# Refining a minibinder against the SurA PpiC domain

The starting design is a 65-residue minibinder that lays two helices against its target, the PpiC domain of the chaperone SurA from Colwellia psychrerythraea.

Target: NVEYHLGHILIEFPADASQEDLAAAKTRATKVVELLNDGSDFAKIAITSSGDANALKGGDLGWKNINEMPTLFSELINDKPKDTIVGPIRTGLGYSIVKVLD

Starting binder: MDPEIRRIMIAAVEASKRLMPRLKRRYRASGDPEEKRRILEEMKELKGDYRRAMRELEEDDARKQ

Computed backbone of the complex, before any changes:
Amino acid sequence: NVEYHLGHILIEFPADASQEDLAAAKTRATKVVELLNDGSDFAKIAITSSGDANALKGGDLGWKNINEMPTLFSELINDKPKDTIVGPIRTGLGYSIVKVLD
Amino acid sequence: MDPEIRRIMIAAVEASKRLMPRLKRRYRASGDPEEKRRILEEMKELKGDYRRAMRELEEDDARKQ
């Protein structure tokens, strides 16, 4: 029953995305990961870049039990130290970027 | 599965179902071989996204029994 405090950024596909829009989302997600790895503030980037409902809270997803996460996410998050950036992870909604906040 | 995360997975499935017909229409309408190739690649990726999300949801349902 290991819990992690997680931040989440979603680089969302537009509702009627063209193939160009899908490729652009990948480029934006890659750039966000680069900025985060270069020391940019996760919460500020979430506020400006995330399409997720959590964006106004700086991407704060709260404390999550690793055993209640999808396997794709849990395998990447488990045993990672504080401040690890995980992603971009592709889903049908877009690209997810996760930070281990604690 | 965490309930908030499950809602996101369901939303991802619905998004894939909504986007696929649009990509199919553009594929059929395109006369440019390179554009058709790019569309086909994105359609393949969306199918994968859908299958993975459905698998996660099905596994979650099985665990609740």

The binder's N-terminal end sits by target K64, E68 and P70, and helix 1 runs past target L93 toward target D16. Helix 2 returns along target Q19, R90 and T71. All structures and outcomes here are computed predictions, untested by experiment.

Each mutant is compared with its parent, the best design so far. Target residues are marked as such; all others are the binder's.

## 1. D2N+R22Y

Problem: D2, in the N-terminal loop, forms a salt bridge with target K64, while R22 in helix 1 hydrogen-bonds to the backbone of target D16. How does D2N+R22Y stack up against the parent?

Solution: Far behind in predicted binding, with no reliable pose. The lost salt bridge or the bulky tyrosine could be responsible.

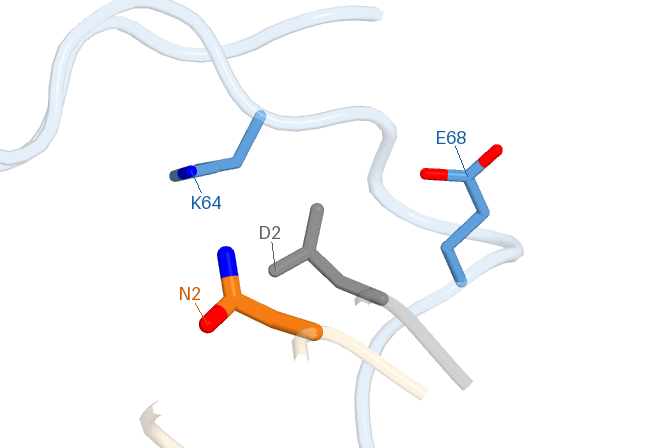
D2N beside target K64 and E68, with the old side chain gray, the new one orange and target residues blue. Only one of the repeated predictions is pictured each time, with dashes for its possible hydrogen bonds; only those that persist from model to model count as bonds in the text.

## 2. P21A+K64R

Problem: Neither P21 in helix 1 nor the binder's own K64 in helix 2 steadily touches the target. Is P21A+K64R favourable or unfavourable for binding?

Solution: Neither; it is predicted to be neutral, and the parent stays. The new residues also lack steady contacts, which may explain why, although packing shifts elsewhere along helix 1.

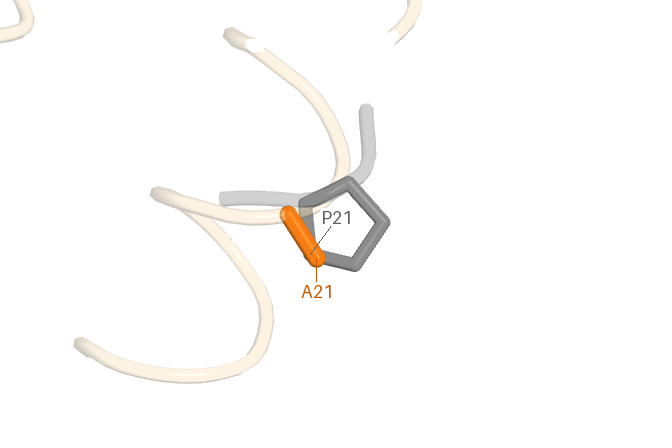
P21A, with the old binder overlaid on the new pose and no target residue near enough to draw.

## 3. R22L+R52E

Problem: R22 lies against target D16, and R52 in helix 2 grazes target R90. Would R22L+R52E make a stronger or a weaker candidate?

Solution: Much weaker, according to the prediction. No dependable pose emerges, so contacts cannot show which change is at fault.

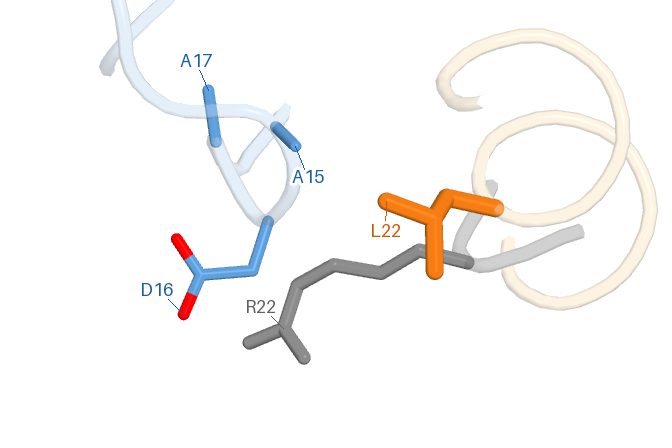
R22L beside target A15, D16 and A17.

## 4. E4Q+I5F

Problem: Early in helix 1, E4 forms a salt bridge with target K64 and I5 rests on target P70. How does E4Q+I5F compare with the parent?

Solution: Far ahead in predicted binding, and it becomes the parent. Q4 hydrogen-bonds to target K64, while F5 reaches target L6, L61, K64, M69, P70 and F73. The ring probably fills a largely hydrophobic patch that isoleucine only edges, though Q4 may share the credit.

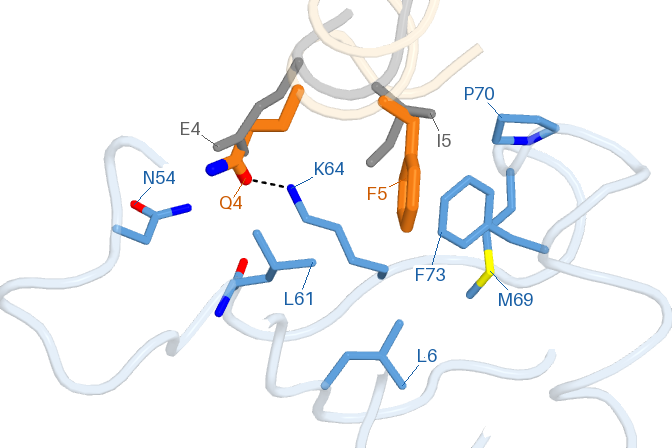
I5F and E4Q among target L6, N54, L61, K64, M69, P70 and F73.

## 5. A11R+E42N

Problem: A11 in helix 1 touches target L93. E42 in helix 2 lies against target Q19 and L22 and pairs with the charge of target R90. Does A11R+E42N favour binding or disfavour it?

Solution: Neither; it looks neutral in the model and is not kept. R11 adds a salt bridge to target E12, while N42 retains only target L22. The gain and losses may cancel.

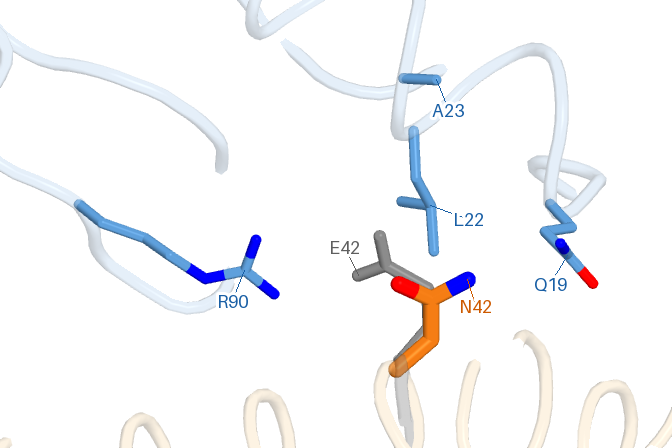
E42N beside target Q19, L22, A23 and R90.

## 6. R26Y+E42I

Problem: R26 in helix 1 hydrogen-bonds to the backbone of target D16 and A17, forms a salt bridge with target D16 and touches target S18. E42 pairs with target R90. Is R26Y+E42I a stronger or a weaker candidate?

Solution: Weaker, the model suggests. Y26 keeps only target S18, and I42 touches target Q19 and L22 without the salt bridge. Losing these polar links is a plausible cause.

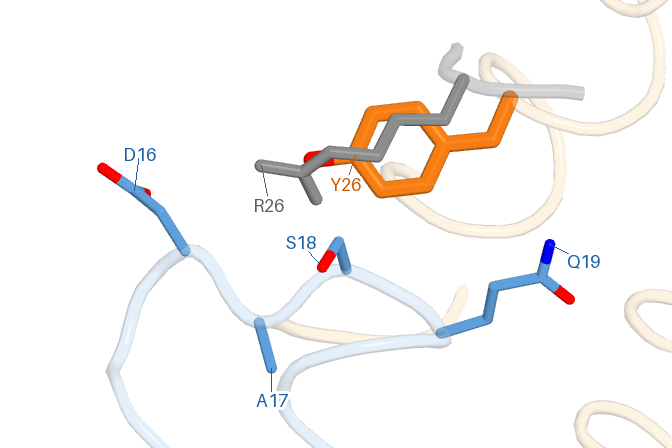
R26Y beside target D16, A17, S18 and Q19.

## 7. R22L+R38E

Problem: In this parent, R22 forms a salt bridge with target D16, and R38 in helix 2 brushes target Q19 and E20. Where does R22L+R38E stand against the parent?

Solution: Ahead in predicted binding, so both changes carry forward. Binder L22 rests on target D16, E38 skims target Q19, and the salt bridges from positions 22 and 26 disappear. These contacts do not explain the gain, but mutant 3's setback now seems tied to R52E or that particular pairing.

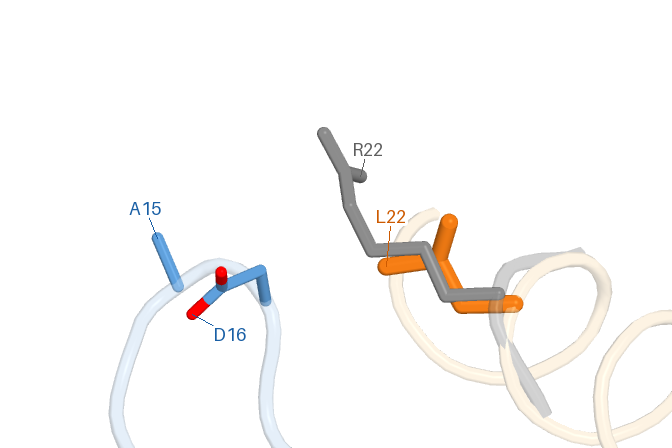
R22L beside target A15 and D16.

## 8. E42N+R52E

Problem: E42 has its salt bridge to target R90, which R52 only just reaches. Is E42N+R52E favourable or unfavourable?

Solution: Unfavourable for predicted binding. N42 hydrogen-bonds to target Q19 and touches target L22, E52 has no steady contact, and E45 gains a bridge to target R90. Since E42N also appears in a neutral mutant, either R52E is costly or A11R compensates there.

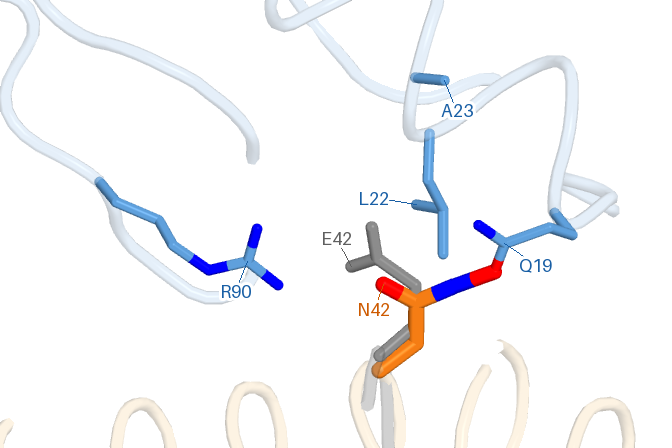
E42N with target Q19, L22, A23 and R90.

## 9. A11R+K17L

Problem: In helix 1, A11 sits on target L93 and K17 has no lasting target contact. Would A11R+K17L be a stronger or a weaker candidate?

Solution: Neither; its computed binding seems equivalent, and the parent stays. R11 again pairs with target E12, while L17 finds no steady partner. The added salt bridge apparently offers little, perhaps because water competes for both charges.

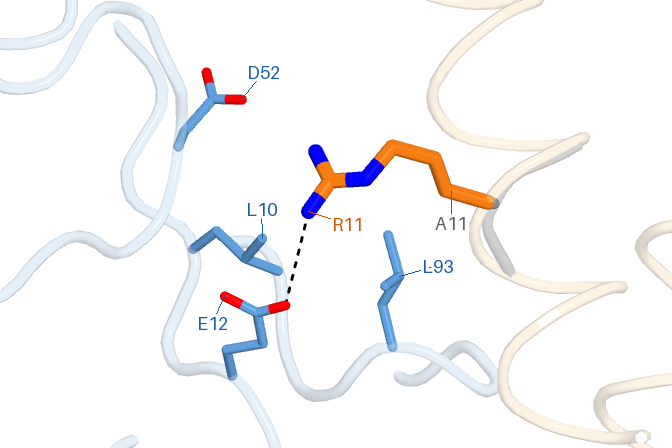
A11R among target L10, E12, D52 and L93.

## 10. R18I+E58L

Problem: R18 in helix 1 touches target A15 and hydrogen-bonds to its backbone. E58 in helix 2 makes no steady contact. How does R18I+E58L measure up to the parent?

Solution: Far behind in predicted binding, without a trustworthy pose. An isoleucine side chain cannot donate arginine's hydrogen bond, which may matter, but the changes are not tested separately.

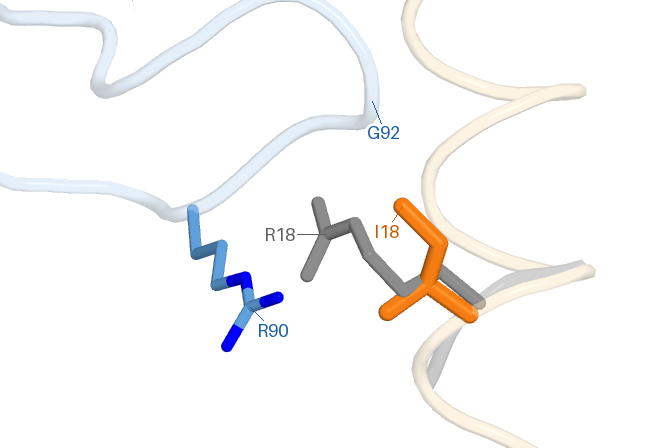
R18I with target R90 and G92, the old binder overlaid on the new pose.

## 11. F5N+E56W

Problem: F5 nestles among target L6, K64, M69, P70 and F73. E56 in helix 2 hydrogen-bonds to the backbone of target T71 and L72. Does F5N+E56W help or hinder binding?

Solution: It is predicted to hinder it greatly, and no convincing pose remains. Small, polar asparagine probably suits the hydrophobic patch poorly, and tryptophan cannot accept hydrogen bonds as glutamate does. Either might suffice.

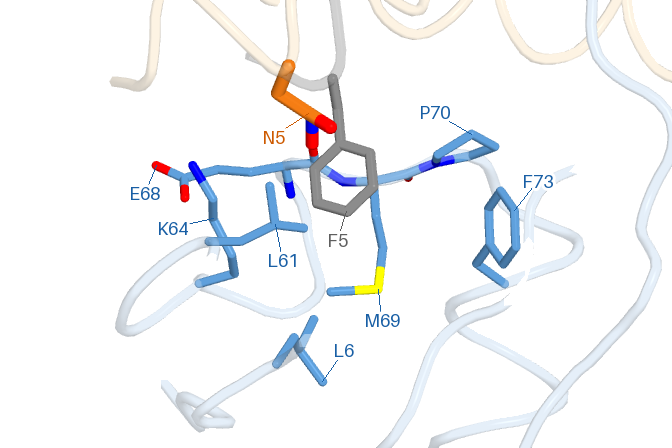
F5N among target L6, L61, K64, E68, M69, P70 and F73.

## 12. Q4E+F5I

Problem: Q4 hydrogen-bonds to target K64, and F5 covers the patch around target F73. Would Q4E+F5I, which restores the starting residues, be stronger or weaker?

Solution: Much weaker in predicted binding. I5 reaches only target M69 and P70. E4 hydrogen-bonds to target N54 but lies near the like charge of target D52. Reduced packing and repulsion may both contribute.

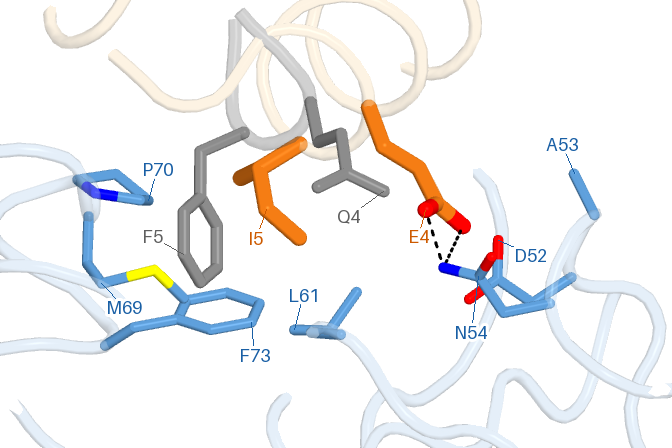
F5I and Q4E among target D52, N54, M69, P70 and F73.

## 13. I8M+E58L

Problem: I8 in helix 1 makes only glancing contact with target H8 and L93, and E58 has no steady partner on the target. How does I8M+E58L stack up against the parent?

Solution: Ahead in predicted binding, and it becomes the parent. M8 settles against target H8 and F73, while L58 makes no steady contact. Methionine's longer, flexible side chain is the likelier contributor, though it is not isolated. That E58L is tolerated here points toward R18I as the trouble in mutant 10.

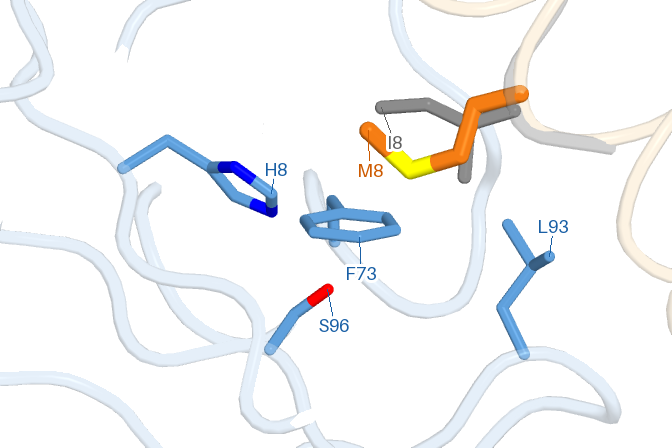
I8M among target H8, F73, L93 and S96.

## 14. M1H+F5L

Problem: The N-terminal M1 rests on target P70, and F5 contacts target K64, M69, P70 and F73. Is M1H+F5L favourable or unfavourable?

Solution: Highly unfavourable for predicted binding. H1 merely brushes target E68, L5 keeps only target M69 and P70, and M8 loses target H8. Leucine seems too small to replace the ring, and losing M1's packing may add to the cost.

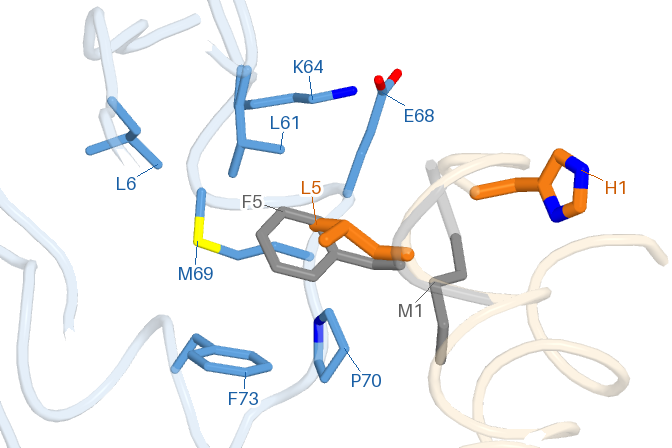
F5L and M1H near target K64, E68, M69, P70 and F73.

## 15. F5I+Y27L

Problem: F5 lies against target K64, M69, P70 and F73, whereas Y27 in helix 1 has no persistent contact. Would F5I+Y27L be a stronger or a weaker candidate?

Solution: Weaker, the model predicts. I5 again reaches only target M69 and P70, M8 loses target F73, and L27 gains no steady contact. The missing ring is the likely cause, although Y27L could contribute.

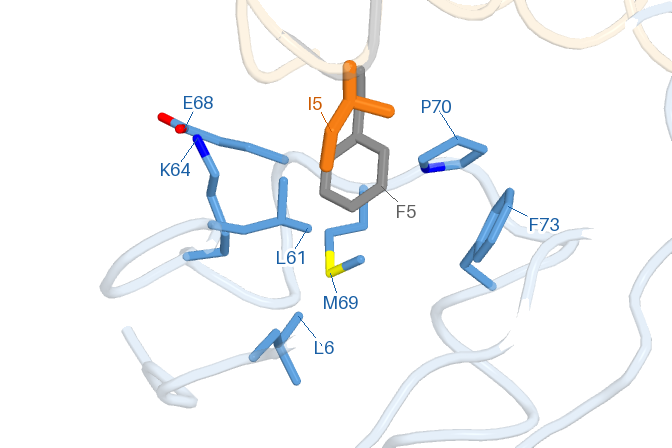
F5I among target L6, L61, K64, E68, M69, P70 and F73.

## What the target wants

The best design is mutant 13, which carries E4Q+I5F+I8M+R22L+R38E+E58L. Its modelled interface is confident, and it ranks far above the start in predicted binding.

Final binder: MDPQFRRMMIAAVEASKRLMPLLKRRYRASGDPEEKREILEEMKELKGDYRRAMRELLEDDARKQ

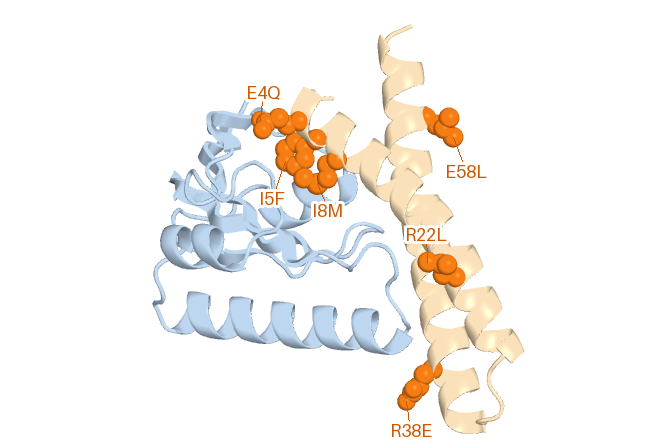
The final complex, with the target pale blue, the binder pale orange and side chains that differ from the start as orange spheres.

The predictions most consistently favour phenylalanine at position 5, against target M69, P70 and F73. Beside it, they favour a neutral hydrogen-bonding residue at 4 and a long hydrophobic one at 8. M1 and M9 cover target P70, while alanines at 11, 12 and 15 lie over target L93.

The favoured designs also keep their polar anchors: D2 at target K64, E42 and D49 at target R90, E56 at the backbone of target T71 and L72, and arginines at 18 and 26 by the loop around target D16. Position 22 can take leucine.

The predictions argue against smaller side chains at 5, glutamate at 52, and trading polar anchors for hydrophobic bulk, while an extra salt bridge from 11 brings no clear gain. Because every mutant pairs two changes, each single-position preference remains an inference.